User: The target is tRNA 2-thiouridine synthesizing protein A from Brucellaceae: MSMSEEKQAVIYDLRGLNCPLPVLKTRRKLQDMASKDVLEVRTTDPMSRLDIPHFCANEGHTIIHQENDGVIFTFRIQKA

The starting binder is an antibody Fv: VH: QVQLVQSGAEVKKPGASVKVSCKASGYTSTLIDMHWVRQAPGQGLEWMGYIFVGDGFPKYHQNFKDRVTMTRDTSISTAYMELSRLRSDDTAVYYCARYDYDYPELKFRTYWGQGTTVTVSS VL: DIVMSQSPSSLSASVGDRVTITCKSSQSLEFSDYGLNFLAWYQQKPGKSPKLLIYWGSNLASGVPDRFSGSGSGTDFTLTISSLQPEDFATYYCQQILQGYTFGQGTKLEIK

Predicted starting complex, target first:
Amino acid sequence: MSMSEEKQAVIYDLRGLNCPLPVLKTRRKLQDMASKDVLEVRTTDPMSRLDIPHFCANEGHTIIHQENDGVIFTFRIQKA
Amino acid sequence: QVQLVQSGAEVKKPGASVKVSCKASGYTSTLIDMHWVRQAPGQGLEWMGYIFVGDGFPKYHQNFKDRVTMTRDTSISTAYMELSRLRSDDTAVYYCARYDYDYPELKFRTYWGQGTTVTVSS
Amino acid sequence: DIVMSQSPSSLSASVGDRVTITCKSSQSLEFSDYGLNFLAWYQQKPGKSPKLLIYWGSNLASGVPDRFSGSGSGTDFTLTISSLQPEDFATYYCQQILQGYTFGQGTKLEIK
Repeated sequence: MSMSEEKQAVIYDLRGLNCPLPVLKTRRKLQDMASKDVLEVRTTDPMSRLDIPHFCANEGHTIIHQENDGVIFTFRIQKA
Repeated sequence: QVQLVQSGAEVKKPGASVKVSCKASGYTSTLIDMHWVRQAPGQGLEWMGYIFVGDGFPKYHQNFKDRVTMTRDTSISTAYMELSRLRSDDTAVYYCARYDYDYPELKFRTYWGQGTTVTVSS
Repeated sequence: DIVMSQSPSSLSASVGDRVTITCKSSQSLEFSDYGLNFLAWYQQKPGKSPKLLIYWGSNLASGVPDRFSGSGSGTDFTLTISSLQPEDFATYYCQQILQGYTFGQGTKLEIK
């Protein structure tokens, strides 16, 4: 059984903001974080379900959890 | 080239509903927001809401949330706006508008339908 | 809602004039890390749909003449037409696109 090395997620509330602002703020926030740190991003613009994963794939970050309740979209992102 | 063509003019009585269609051609993605904006005679533009075409998730301005329904049918590239419990002050031209941006280049573009006149009279 | 206030409500000008139209938001529209302001300007002629002129506060939209320019940041924005042409007589709107998509009330530009 491997030990979890995940840090407690930093919560980043971006609800109410229109895309592309959530992905831009997510990118900027991750620049201030250390490798393997976890950021939990919360959004309400449905485009974020496309541009945040695209950004993560392009820059090598891992989405370790993704969920939505039809109103709020949540992304838990581990920095490369 | 993206074109948005809307359904024709409507005349309704107070208390009725109206459903306006907006057919898109020339676009290659459902990863866009289709907005609805209205303009009463002699008045300014009023944002009503949008629908994200990819999954049909709508967002409504608070002034309309209890009376408006925005939907789409991706098989025919058409978005719809339905406004219920019409009042005389709902008389306006109703526009659909597609808002696009590129990530990461952030170029922004809009494409507008020709407008649909809805007249609500007793 | 972010409230958008335009001024003036209307103005009269002659071909060749320099015109400025202002727009003020109830809260900042700027994301300074990227130098972006979530503000667009539109032109609308009678009986026609709006046409995008300026996006992100100062970027000229494709096909728009360079006599149009946008300036300002944060809460205060200006649309300038450096030398009016006959086709520029129209109504102009600002729109915030940060939270919701609120328009200003519009500015009608008429020929003197």

Where do they meet?

Model: Antibody residues carry HC or LC for the heavy or light chain, numbered sequentially along each, and unprefixed residues belong to the target. The light chain and CDR-H3 cover the target's loop around N18 and P20 and the helix that follows, with L21, L24 and R28. CDR-H1 and CDR-H2 face another patch, around D45, P46, M47, R49 and L50. All structures and all effects on binding here are computed, not measured.

User: What does the first candidate, HC D100E, do?

Model: HC D100, in CDR-H3, has no lasting contact with the target. Predicted binding is essentially unchanged. Glutamate makes no contact either, so lengthening the side chain while keeping its charge probably matters little. The starting design remains the template, the best design so far, on which each candidate is built.

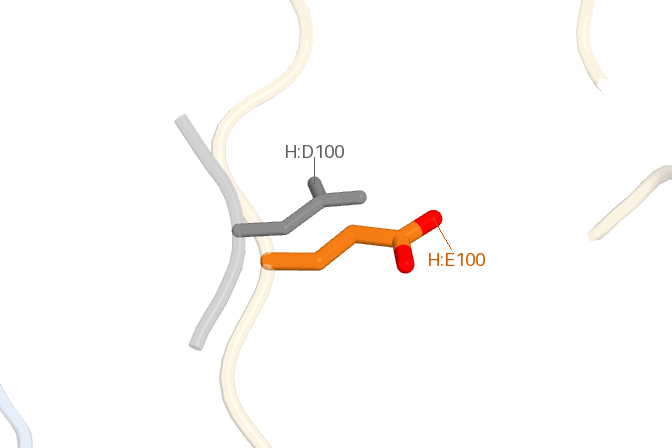
HC D100E is shown with no target residue near enough to draw, in the close-up colours of gray for the old side chain, orange for the new and blue for the target. The close-ups each come from a single predicted structure, whose polar contacts are dashed; the description keeps to bonds found in a majority of the models.

User: What about HC I32Y?

Model: HC I32, in CDR-H1, only grazes the target's M47. The edit leaves predicted binding about the same. Tyrosine also just brushes M47, so the larger ring apparently adds no useful packing. The template keeps isoleucine.

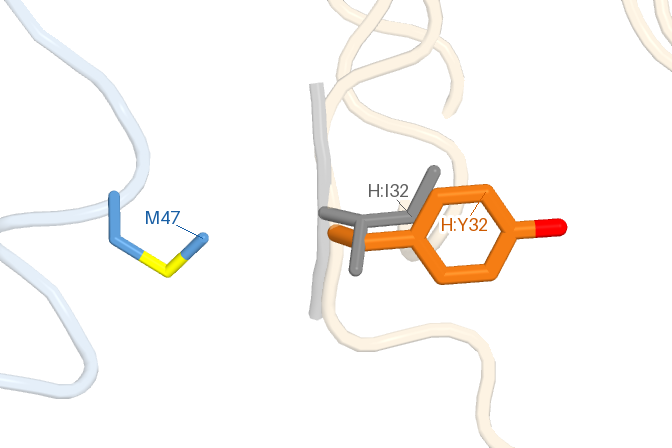
HC I32Y is shown beside the target's M47.

User: And HC Y101S?

Model: HC Y101, in CDR-H3, lies against the target's C19, P20 and M47 and hydrogen-bonds to D51. Predicted binding is improved, and this candidate becomes the template. Serine only skims C19 and P20, while LC Q99 gains contact with the target's G16. The local loss of contacts does not explain the gain. Perhaps the bulky ring crowds the interface, and a small residue lets the neighbouring loops settle.

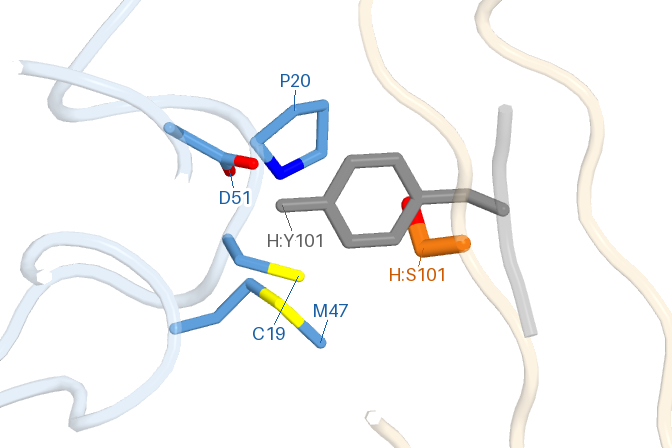
HC Y101S appears with the target's C19, P20, M47 and D51.

User: How does LC W56I fare?

Model: LC W56, in CDR-L2, rests on the target's P20. Predicted binding is greatly reduced. Isoleucine loses touch with the target, and new contacts from LC F38 to P20 and LC L98 to L21 do not compensate. Proline packs well against aromatic faces, which a shorter, branched side chain probably cannot replace. Tryptophan stays.

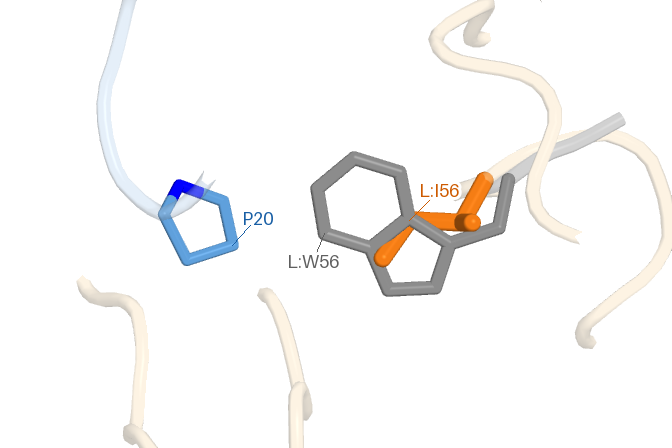
LC W56I is drawn with the target's P20.

User: What happens with HC F52G?

Model: HC F52, in CDR-H2, covers the target's P46 and M47. This edit sharply reduces predicted binding and is dropped. Glycine scarcely reaches P46. HC I32 now packs against M47, but HC F57 loses P46 and LC Q99 loses G16. Removing the ring likely leaves a hydrophobic patch poorly covered, and glycine may also loosen the loop.

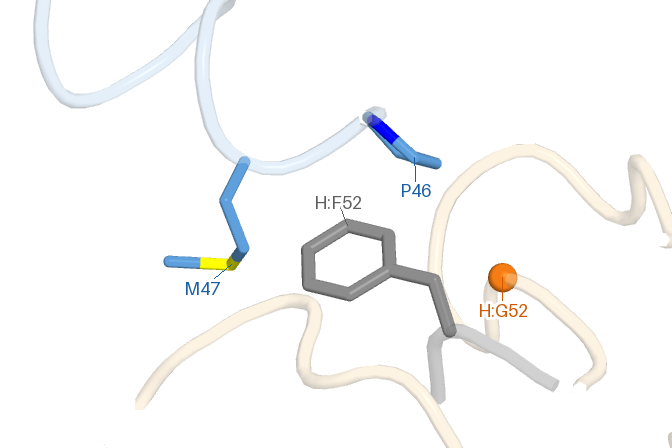
HC F52G is shown with the target's P46 and M47.

User: What does LC Y34V do?

Model: In the template, LC Y34 of CDR-L1 lies against the target's L24 and hydrogen-bonds to R27. Predicted binding is greatly reduced, so tyrosine stays. The complex cannot be modelled reliably, which leaves valine's contacts unknown. It lacks the hydroxyl and may be too short to cover L24, but that is chemical inference alone.

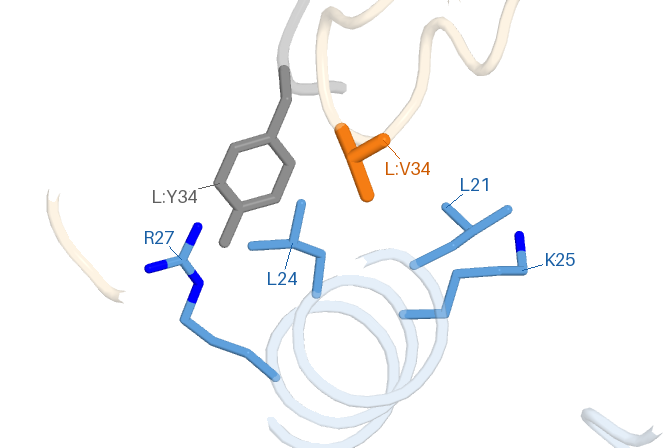
LC Y34V appears with the target's L21, L24, K25 and R27.

User: And LC Y34I?

Model: This replaces the same tyrosine, with its contacts to L24 and R27. Predicted binding is reduced, and the template stands. Isoleucine still meets L24, and LC F38 picks up P20, but the hydrogen bond to R27 is gone. Hydrophobic packing seems to do only part of tyrosine's job.

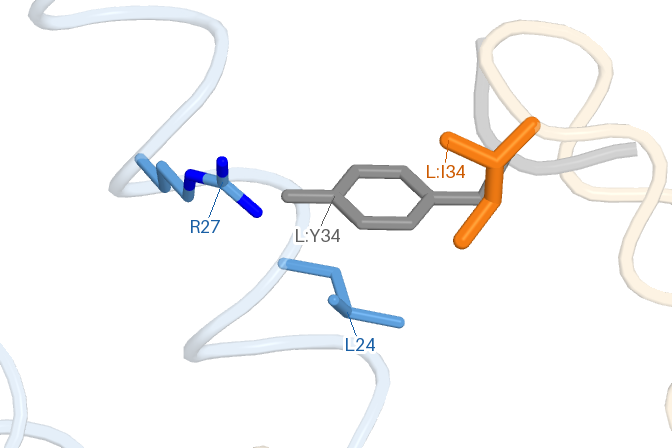
LC Y34I is drawn with the target's L24 and R27.

User: How about LC Y34L?

Model: Again the starting point is tyrosine on L24 and R27. The candidate shows reduced predicted binding and is set aside. Leucine keeps L24 but not R27, while LC F38 gains P20 and LC L98 gains L21. Together, the aliphatic replacements suggest that tyrosine's ring, its hydroxyl or both matter here.

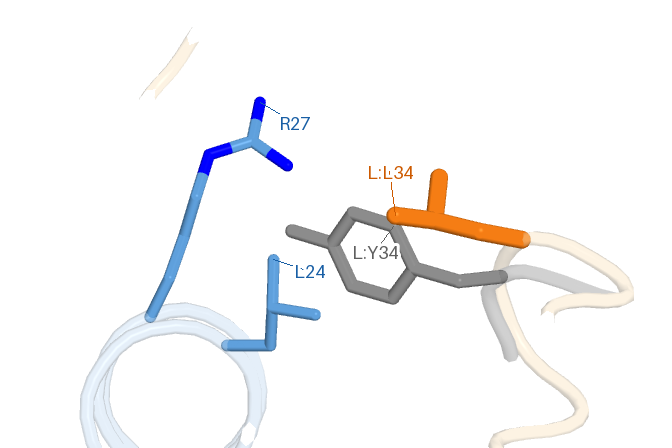
LC Y34L is shown beside the target's L24 and R27.

User: What comes of LC Y101L?

Model: LC Y101, in CDR-L3, presses against the target's N18. Predicted binding is reduced, so the edit is not kept. Leucine makes only glancing contact with N18. LC L98 gains L21, but HC F57 loses the target's F73 and LC Q99 loses G16. A flat ring probably fits against the asparagine better than a branched chain does.

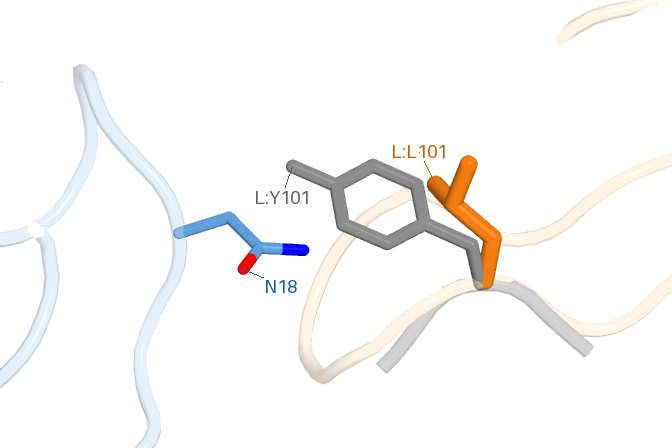
LC Y101L appears beside the target's N18.

User: And LC Y101G?

Model: Glycine replaces the same ring that lies against N18. The reduction in predicted binding is large, and the template is retained. The position no longer holds any contact with the target, and LC Q99 again loses G16. An empty space and a more flexible CDR-L3 could both contribute.

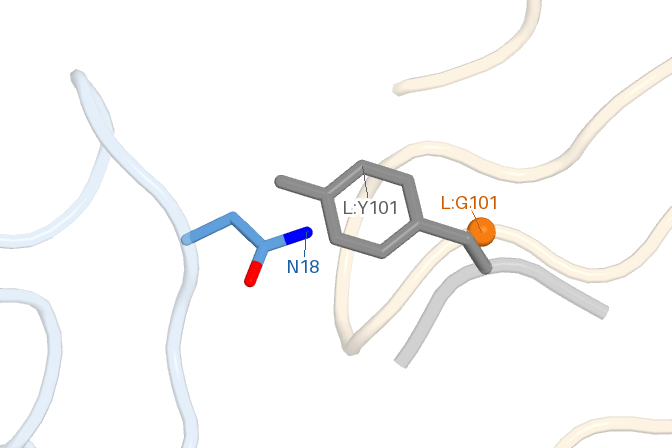
LC Y101G is drawn with the target's N18.

User: What about LC Y101D?

Model: Here the tyrosine against N18 becomes a short, acidic residue. Predicted binding is greatly reduced, and tyrosine stays. No trustworthy arrangement of the complex emerges, so contacts cannot explain the result. Losing the ring and bringing a charge into the interface are plausible costs.

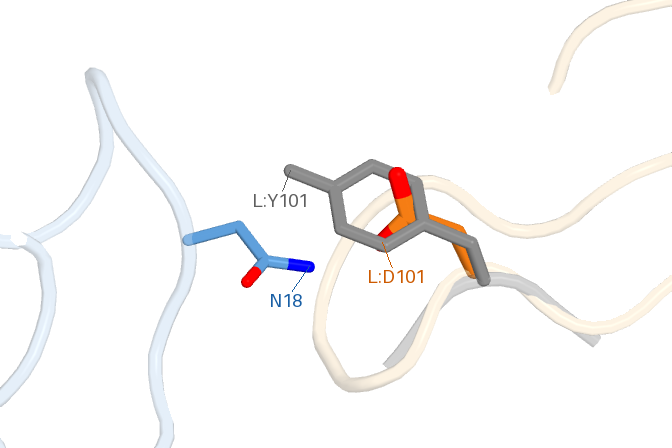
LC Y101D is laid onto the earlier design's pose, with the target's N18.

User: How does LC L98Y fare?

Model: LC L98, in CDR-L3, touches the target's L17 and forms backbone hydrogen bonds with N18. The edit improves predicted binding and joins the template. Tyrosine preserves those interactions and also reaches L21, while LC F38 gains P20. The larger ring probably covers more of this hydrophobic surface without disturbing the backbone pairing.

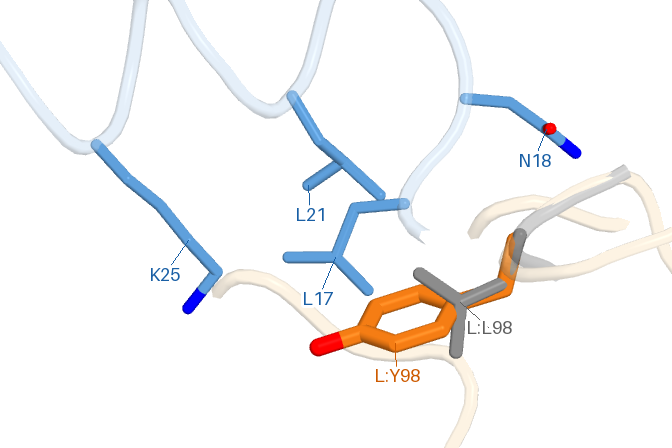
LC L98Y is shown with the target's L17, N18, L21 and K25.

User: What does LC L36F do?

Model: LC L36, in CDR-L1, lightly brushes the target's L24. Predicted binding is reduced, so leucine stays. Phenylalanine makes no persistent contact with the target. So small a change in contacts hardly explains the result, though the ring may fit poorly within its own loop.

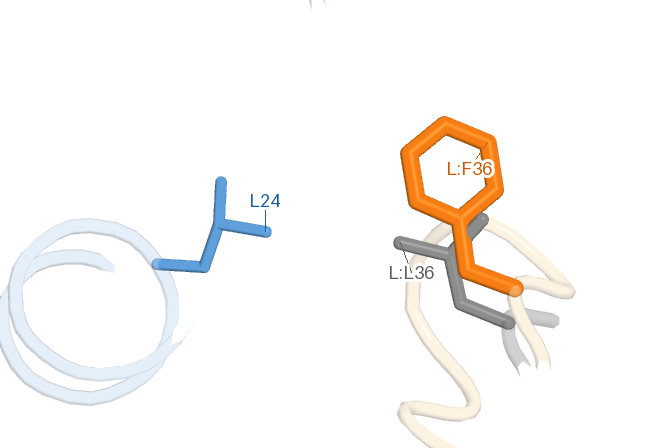
LC L36F appears with the target's L24.

User: And LC I97N?

Model: LC I97, in CDR-L3, hydrogen-bonds through its backbone to the target's N18. Predicted binding is about unchanged, and the template keeps isoleucine. Asparagine retains that bond, although LC Y98 loses a backbone hydrogen bond to N18. The swap is probably tolerated because this position engages the target through its main chain.

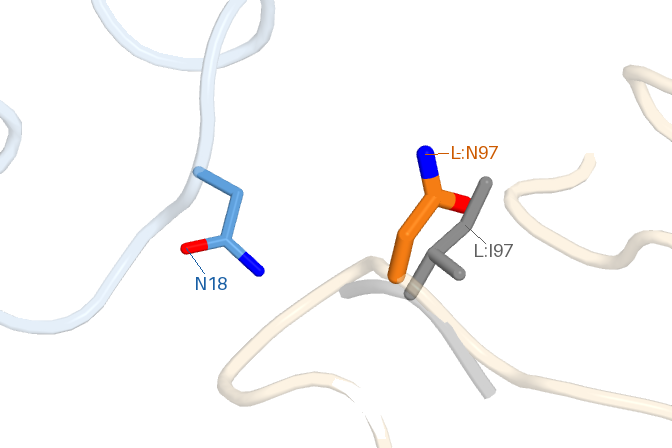
LC I97N is drawn beside the target's N18.

User: What happens with LC G35N?

Model: LC G35, in CDR-L1, does not engage the target. There is no appreciable change in predicted binding. Asparagine also stays clear, suggesting that the loop accepts this side chain but gains nothing from it. The edit is not carried forward.

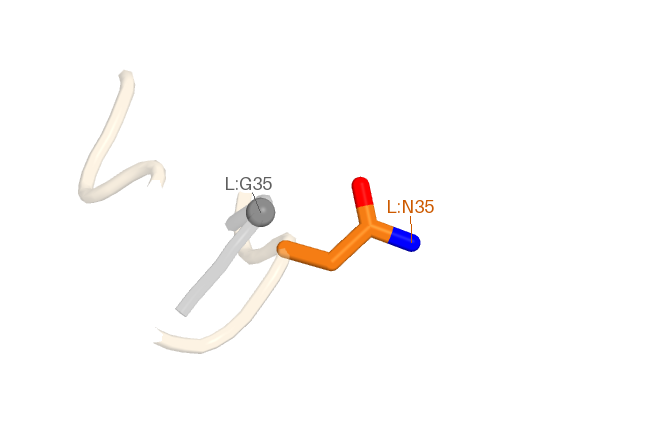
LC G35N is shown with no target residue close enough to draw.

User: What about HC D33N?

Model: HC D33, in CDR-H1, has no stable target contact in the template, though in the starting model it sits near the target's D45, another negative charge. Predicted binding is improved, making this the new template. Asparagine hydrogen-bonds to D45. Elsewhere, HC F57 gains the target's V71, and LC Y101 adds a hydrogen bond to N18. A neutral amide of similar size likely turns repulsion into a favorable pairing.

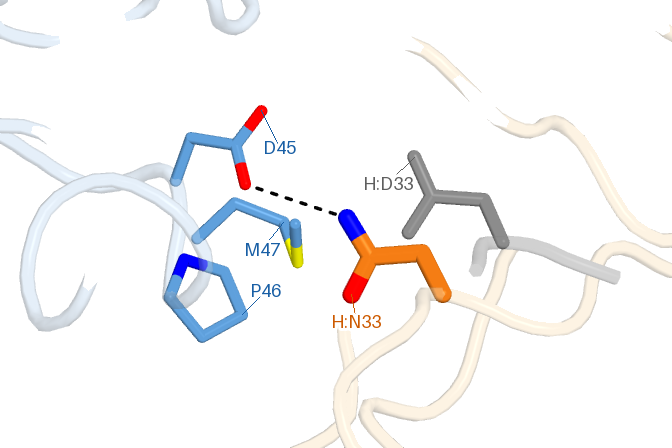
HC D33N appears with the target's D45, P46 and M47.

User: How does LC Y101R fare?

Model: LC Y101 now both lies against N18 and hydrogen-bonds to it. Arginine reduces predicted binding and is not adopted. It only grazes N18 and loses the hydrogen bond, although LC F31 gains the target's R28. As with leucine, glycine and aspartate, the likely problem is losing tyrosine's close fit against N18.

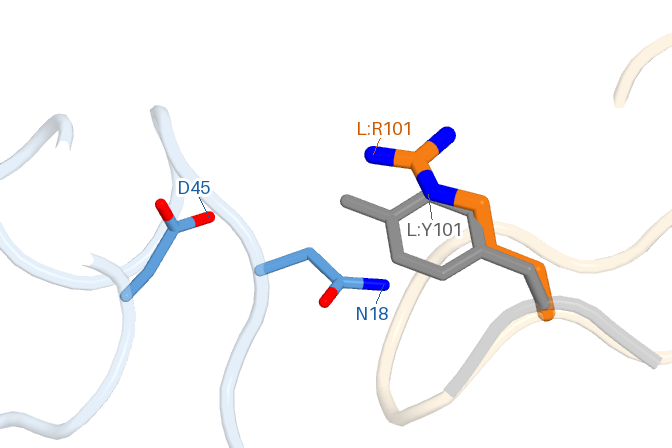
LC Y101R is drawn with the target's N18 and D45.

User: And LC Y98N?

Model: LC Y98 covers the target's L17 and L21 and has backbone hydrogen bonds with N18. Predicted binding is reduced, so tyrosine remains. Asparagine keeps the backbone bonds and L21 but gives up L17. LC Y101 also loses its hydrogen bond to N18, while LC F31 gains R28. A small polar side chain probably covers these leucines less well.

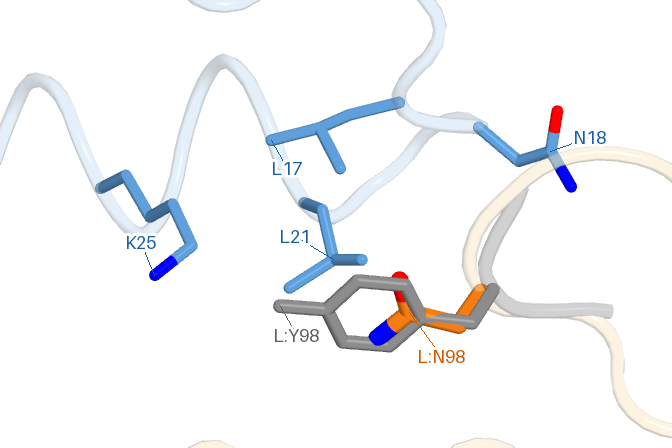
LC Y98N is shown with the target's L17, N18, L21 and K25.

User: Which design ranks best overall?

Model: The template carrying HC Y101S + LC L98Y + HC D33N, whose predicted binding is greatly improved over the start. Its sequence is: VH: QVQLVQSGAEVKKPGASVKVSCKASGYTSTLINMHWVRQAPGQGLEWMGYIFVGDGFPKYHQNFKDRVTMTRDTSISTAYMELSRLRSDDTAVYYCARYDSDYPELKFRTYWGQGTTVTVSS VL: DIVMSQSPSSLSASVGDRVTITCKSSQSLEFSDYGLNFLAWYQQKPGKSPKLLIYWGSNLASGVPDRFSGSGSGTDFTLTISSLQPEDFATYYCQQIYQGYTFGQGTKLEIK

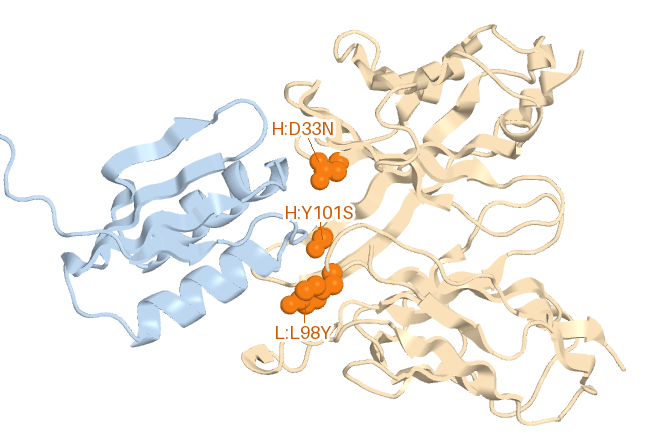
The whole final complex shows the target in pale blue and the binder in pale orange, with side chains that differ from the start as orange spheres.

User: What does this target want from a binder?

Model: The predictions favor aromatic side chains on its hydrophobic patches: HC F52 on P46 and M47, LC W56 on P20, and LC Y98 on L17 and L21. They also favor tyrosine where packing and hydrogen bonding combine, with LC Y34 at L24 and R27, and LC Y101 at N18, which the CDR-L3 backbone also holds. Near the acidic D45, neutral HC N33 is preferred to aspartate, and beside C19 and P20, small HC S101 is preferred to tyrosine.

The model also has HC Y103, HC L106 and LC F31 packed around L24, and salt bridges from HC D55 to R49 and LC D33 to R28, though no candidate tests them.

The predictions argue against replacing the key aromatics with smaller, aliphatic or charged residues, and against placing an acid opposite D45. They give no support to adding bulk at marginal contacts, where a ring brings no gain at HC I32 and a loss at LC L36.